The target is phospholipase D from Piscirickettsia, possibly a single domain of it.

Target sequence: MRFFLFSLLLAIFTMSTSSSISAAGVFRQAPYQVCFTPGGQCTSLIVKAINKAKASIRVQAYSFTSWPIANALIKAQQRGAKVELLLDKSNFRKRYRIIQALKSNKIRLLIDAKPAIAHNKVIIIDDNMVITGSFNFTYSAQKRNAENVLIIKDKKLADLYIKNYNKRRRVSK

Starting minibinder, 83 residues: MSEETPEEREKRFEELKKFVRERFPPKEAEEIIEALRKLMEKEGLSVDELFQGAEYAAANNNPGFFLLLYQNPDAAFAELAKQ

Predicted complex (target, then binder):
Amino acid sequence: MRFFLFSLLLAIFTMSTSSSISAAGVFRQAPYQVCFTPGGQCTSLIVKAINKAKASIRVQAYSFTSWPIANALIKAQQRGAKVELLLDKSNFRKRYRIIQALKSNKIRLLIDAKPAIAHNKVIIIDDNMVITGSFNFTYSAQKRNAENVLIIKDKKLADLYIKNYNKRRRVSK
Amino acid sequence: MSEETPEEREKRFEELKKFVRERFPPKEAEEIIEALRKLMEKEGLSVDELFQGAEYAAANNNPGFFLLLYQNPDAAFAELAKQ
């Protein structure tokens, strides 16, 4: 009788599946742009990135009140890109016109209400570009606040951000 | 600045009033401010969106934009988004 199969099954059973969202890596070649307010035209930079989107746009936002950014997302949806937003619940406390405009243009909106605040300011474009920083998608971020925006094209980084996006999405309504 | 709470929203609106008063004649500025408050209360506009309108109107020396914003917010924001 051979107990060898039992030992092999035990080794397979101990194989770990990581659900960790903490990760580290080394960029090999990743084009990037940075933008700082006051002084930088960060809304324009974000709009330009959205206008080049071909397949998909995923947004995680706290405050979303920027009409230039909303219009860019609407135009991307009209071109056939798959546009979706996970928003903080504060965007729905009143019937804000910008939210109605996104909905009426068939853009899928979900509410990430389980955390106290859904505080990300992230856009993931075409599974290979990440926009992140402190910059809420608002007029105040562009005109009144000190903010940073990083845009970086890297598929491995985008895959990490998509994994977290999907984790938030599964518990959003 | 956040508009999460009524208090934060009112602080932001005070900044908007100051912006308008600094850039338009006093009688006109008070008429604009009254219209902006009505828009905030009944049309589902954030102070941040009202600032977008006020900055546009001031930059173009076009106080008539506030009339468009009041009468047809969708058309006004469509014009704004053409940056």

The site on the target spans helices and loops, mainly Tyr62 to Asn71, Arg93 to Ile98 and Thr138 to Arg144. All structures and binding effects here are computed predictions rather than measurements. Each mutant changes one binder residue in the reference, the best design so far, which is initially the starting sequence.

Problem: The starting binder has no reliable pose, so its loop residue Glu43 has no known partner. With Glu43→Asn as the only difference, would predicted binding remain the same?

Solution: No, it would decrease. The mutant cannot be placed reliably either, so contacts offer no explanation.

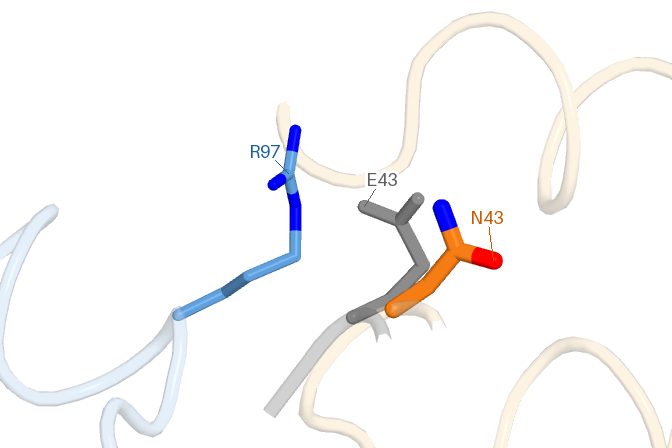
Glu43→Asn near target Arg97, with the old side chain gray, the new one orange and target residues blue. Only one of the repeated predictions is pictured each time, with dashes for its possible hydrogen bonds; some don't hold up in repeat predictions, and the text doesn't count them.

Problem: Arg12, in helix 1, likewise has no assignable contacts. Characterise the outcome of Arg12→Tyr.

Solution: Greatly improved predicted binding, making this mutant the reference. A clear pose emerges, with Tyr12 hydrogen-bonding to target Ser140 and resting against Arg144. Removing a positive charge beside that arginine probably helps.

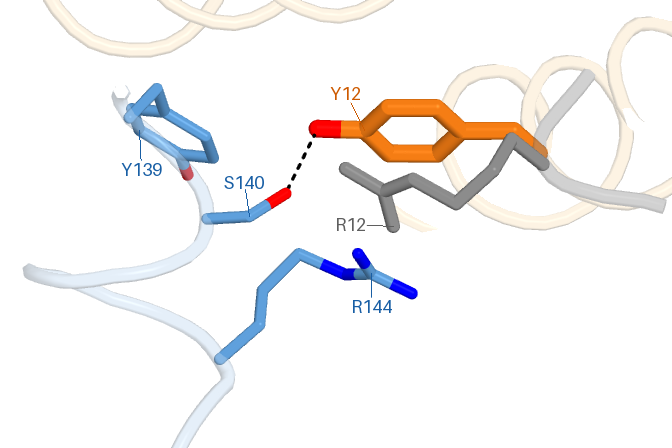
Arg12→Tyr with target Tyr139, Ser140 and Arg144.

Problem: Loop residue Ser46 lies against target Tyr96. Does Ser46→Met favour binding or disfavour it?

Solution: Neither, the prediction suggests, and the reference stays. Methionine touches target Thr65 as well as Tyr96, and binder Lys42 gains a backbone hydrogen bond to target Arg95. Losses, including binder Glu4's salt bridge to target Arg93, may offset these gains.

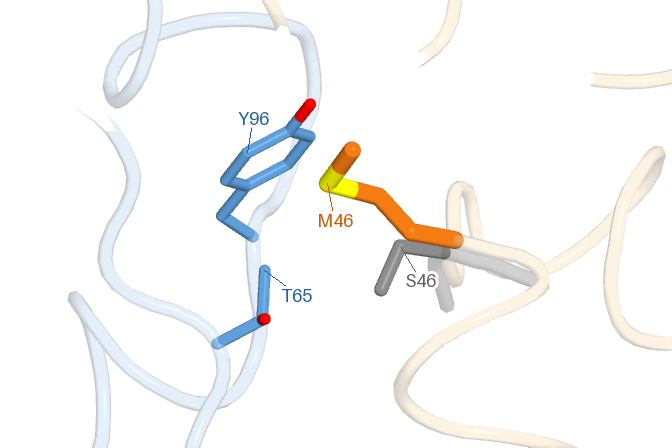
Ser46→Met with target Thr65 and Tyr96.

Problem: Asp48, in helix 3, nestles against target Thr65, Thr138 and Tyr139, hydrogen-bonding to Thr65, Ser140 and the backbone of Tyr139 and Ser140. How would you describe the impact of Asp48→His?

Solution: Strongly negative, by prediction, with no dependable pose left. A bulky, largely neutral ring probably cannot replace a carboxylate accepting hydrogen bonds from backbone amides.

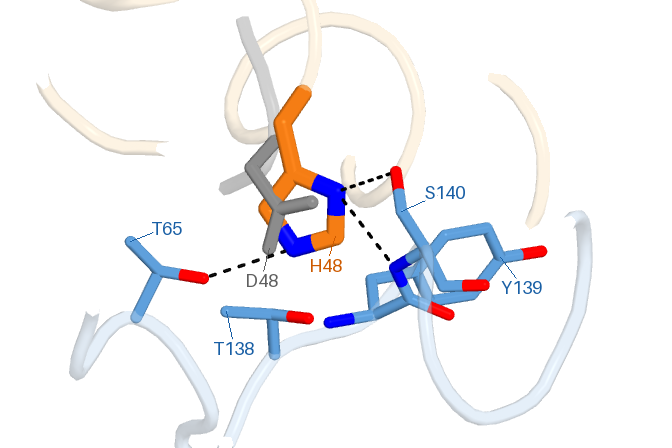
Asp48→His with target Thr65, Thr138, Tyr139 and Ser140.

Problem: Loop residue Glu3 only grazes target Tyr96. After Glu3→Arg, would binding remain the same?

Solution: No, it is predicted to decrease. Arginine meets target Ser90, while binder Glu4 loses its salt bridge to target Arg93 and binder Glu55 leaves target Lys143. Positive charge may be unwelcome near this basic loop of the target.

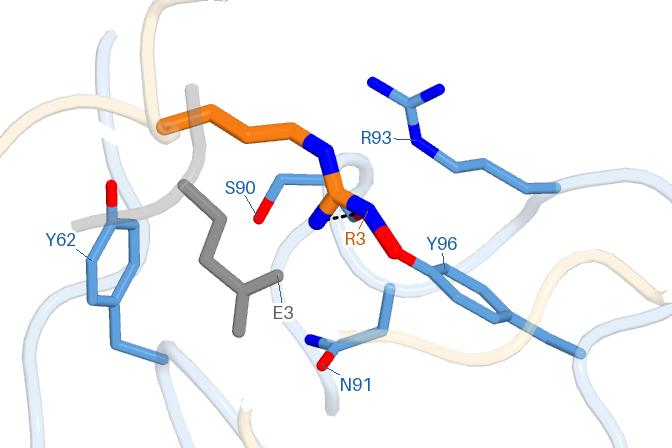
Glu3→Arg near target Ser90, Arg93 and Tyr96, with the old binder laid onto the new pose.

Problem: Phe77, in helix 5, leans on target Trp67. Characterise the outcome of Phe77→Trp.

Solution: Severely impaired predicted binding. The binder no longer docks convincingly, perhaps because the larger ring does not fit beside Trp67.

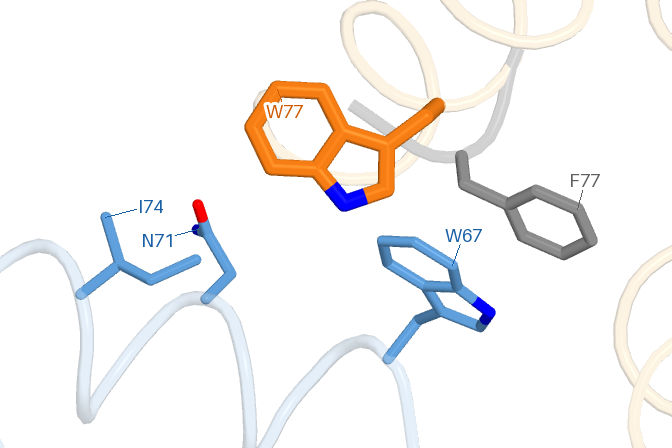
Phe77→Trp laid onto the earlier pose, with target Trp67, Asn71 and Ile74.

Problem: Loop residue Gly44 shares a backbone-to-backbone hydrogen bond with target Arg97. Does Gly44→Asp favour binding or disfavour it?

Solution: It favours modelled binding and joins Tyr12 in the reference. Aspartate lies against target Lys94, where negative charge plausibly suits the basic surroundings. Binder Ser2 and Glu4 gain hydrogen bonds to target Arg144 and Tyr62 respectively, although contacts with target Arg93, Tyr96 and Lys143 lapse.

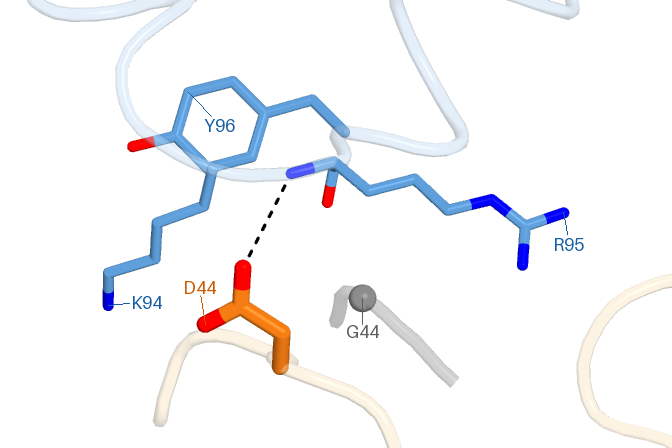
Gly44→Asp with target Lys94, Arg95 and Tyr96.

Problem: Met1, at the binder's tip, brushes target Tyr62 and Ser63. How would you describe the impact of Met1→His?

Solution: Negative, according to the prediction. Histidine finds no lasting partner, though losing such light contacts explains little.

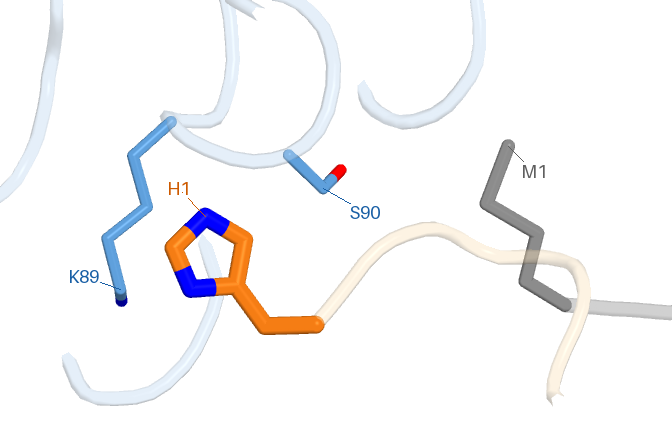
Met1→His near target Lys89 and Ser90, with the old binder laid onto the new pose.

Problem: Asp48 still hydrogen-bonds to target Thr65 and the backbone of Tyr139 and Ser140. If Asp48→Gly were the only difference, would binding remain the same?

Solution: No, it is expected to fall sharply, and the pose becomes uncertain. Glycine adds no bulk, so the missing carboxylate is a likely cause, perhaps alongside a less stable helix.

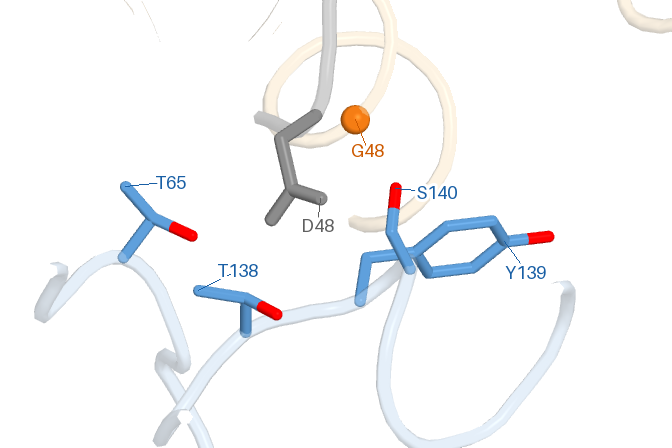
Asp48→Gly with target Thr65, Thr138, Tyr139 and Ser140.

Problem: Phe51, in helix 3, sits against target Tyr139. Characterise the outcome of Phe51→Ile.

Solution: Greatly impaired computed binding. Isoleucine still touches Tyr139, but the binder shifts, and its Asp48 loses packing against target Thr65 while pairing with Arg144. A branched side chain seems a poor substitute for the flat ring in holding this arrangement.

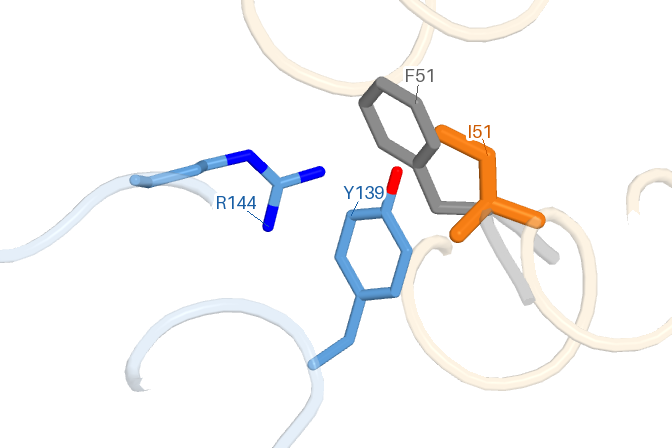
Phe51→Ile with target Tyr139 and Arg144.

Problem: Ala81, in the binder's tail, touches target Trp67 and makes a backbone hydrogen bond to Asn71. Does Ala81→Gly favour binding or disfavour it?

Solution: It strongly favours predicted binding, and the mutation is carried forward. Glycine merely skims target Pro68, but binder Glu4, Ser46 and Glu55 regain target Arg93, Tyr96 and Lys143 respectively. Local contacts do not explain the gain; a more flexible tail may let the rest settle.

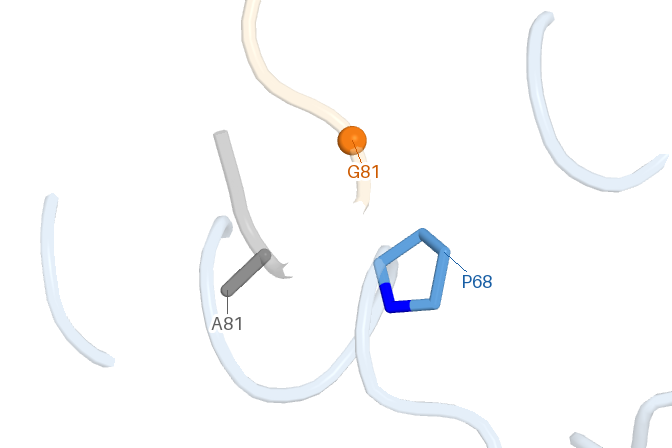
Ala81→Gly near target Pro68, with the old binder laid onto the new pose.

Problem: Tyr12 rests on target Arg144. How would you describe the impact of Tyr12→Arg in the present reference?

Solution: Strongly negative in the model. Arginine hydrogen-bonds to target Ser140 but brings its positive charge close to Arg144, and packing against target Tyr96 and Thr65 is reduced elsewhere. Repulsion would fit the results of the swap in both directions.

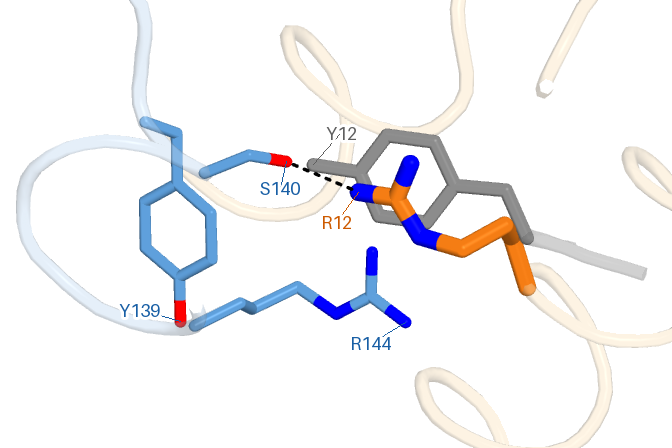
Tyr12→Arg with target Tyr139, Ser140 and Arg144.

Problem: Asp48 links target Thr65 with the backbone of Tyr139 and Ser140. With Asp48→Ser, would binding remain the same?

Solution: No, predicted binding would drop steeply. Serine touches target Tyr139 and hydrogen-bonds to Arg144, but the backbone bonds vanish and the binder moves. A small polar group is apparently not enough.

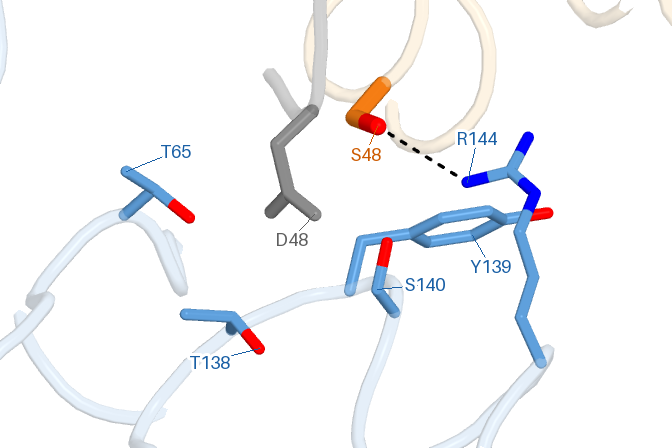
Asp48→Ser with target Thr65, Tyr139, Ser140 and Arg144.

Problem: Glu49, in helix 3, contacts target Thr65 and Trp67, hydrogen-bonding to the latter. Characterise the outcome of Glu49→Arg.

Solution: Heavily impaired modelled binding, with no trustworthy pose. Arginine's side chain cannot accept a hydrogen bond from tryptophan, and nearby target Arg97 may repel it.

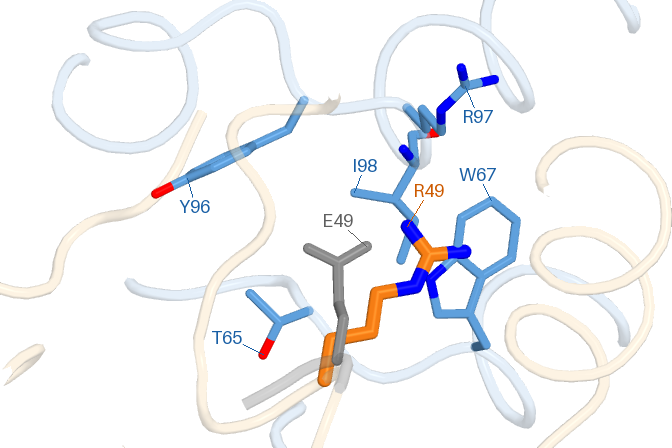
Glu49→Arg laid onto the earlier pose, with target Thr65, Trp67 and Arg97.

Problem: Phe51 remains against target Tyr139. Does Phe51→Tyr favour binding or disfavour it?

Solution: It strongly disfavours predicted binding. The ring contact survives, but others rearrange: binder Asp48 pairs with target Arg144, as in the isoleucine mutant, and binder Glu3 replaces Glu4 at target Arg93. The position may need phenylalanine's particular nonpolar shape.

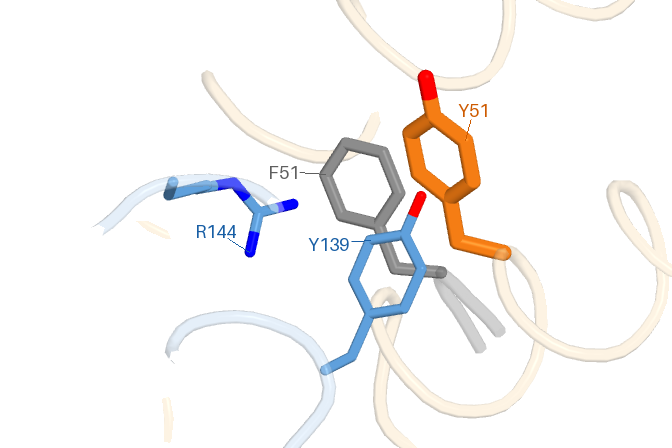
Phe51→Tyr with target Tyr139 and Arg144.

Problem: Phe77 touches target Trp67, and its backbone now hydrogen-bonds to Asn71. How would you describe the impact of Phe77→Glu?

Solution: Very negative, as computed. Glutamate still reaches Trp67 and forms a salt bridge with target Arg97, but binder Asp44 loses its own bridge to that arginine. Trading bridges probably cannot repay the lost aromatic packing.

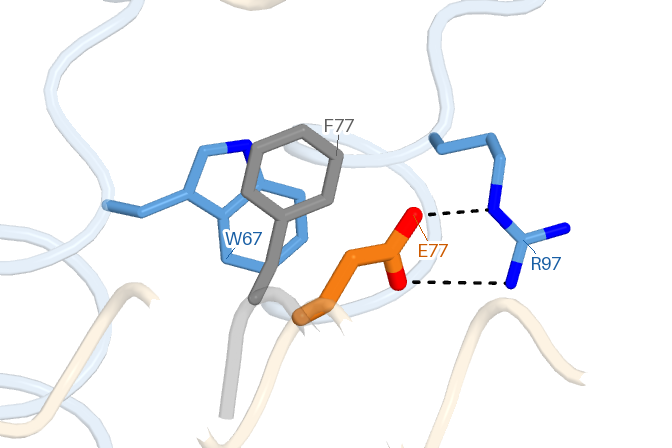
Phe77→Glu with target Trp67 and Arg97.

Problem: Loop residue Leu45 lies along target Arg97. If Leu45→Phe were the only difference, would binding remain the same?

Solution: No, a large decrease is predicted. Phenylalanine keeps the contact, but binder Ser46 and Glu55 part from target Tyr96 and Lys143 respectively. The larger ring may disturb how the binder sits.

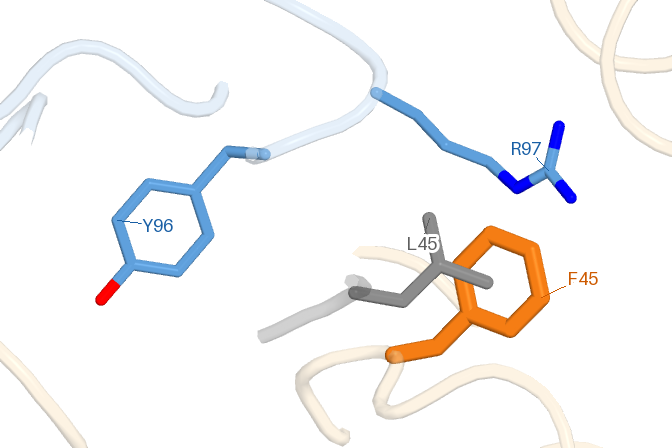
Leu45→Phe with target Tyr96 and Arg97.

The best design carries Arg12→Tyr, Gly44→Asp and Ala81→Gly, and is predicted to bind far better than the start.

Final sequence: MSEETPEEREKYFEELKKFVRERFPPKEAEEIIEALRKLMEKEDLSVDELFQGAEYAAANNNPGFFLLLYQNPDAAFAELGKQ

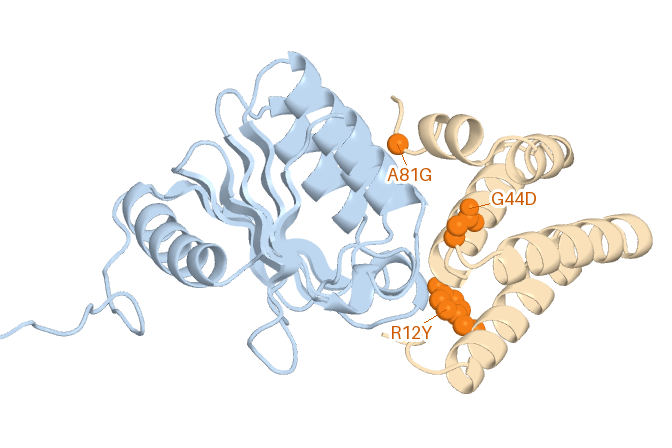
The final complex, with the target pale blue, the binder pale orange and side chains that differ from the start as orange spheres.

The predictions favour an interface centred on binder helix 3. Position 48 needs aspartate to engage target Thr65 and the backbone of Tyr139 and Ser140; histidine, glycine and serine all fall far short. Beside it, glutamate at 49 suits target Trp67, and phenylalanine at 51 suits target Tyr139. Binder Phe77 and Leu45 extend the packing to target Trp67 and Arg97 respectively.

Around this core, the predictions favour neutral tyrosine at 12 against target Arg144, aspartate at 44 near target Lys94 and Arg97, and glycine at 81. They argue against arginine at binder positions 3, 12 and 49, larger rings at 45 and 77, an acid at 77, and even modest reshaping at 51. A new salt bridge is no assurance of better predicted binding when it comes at the cost of the existing fit.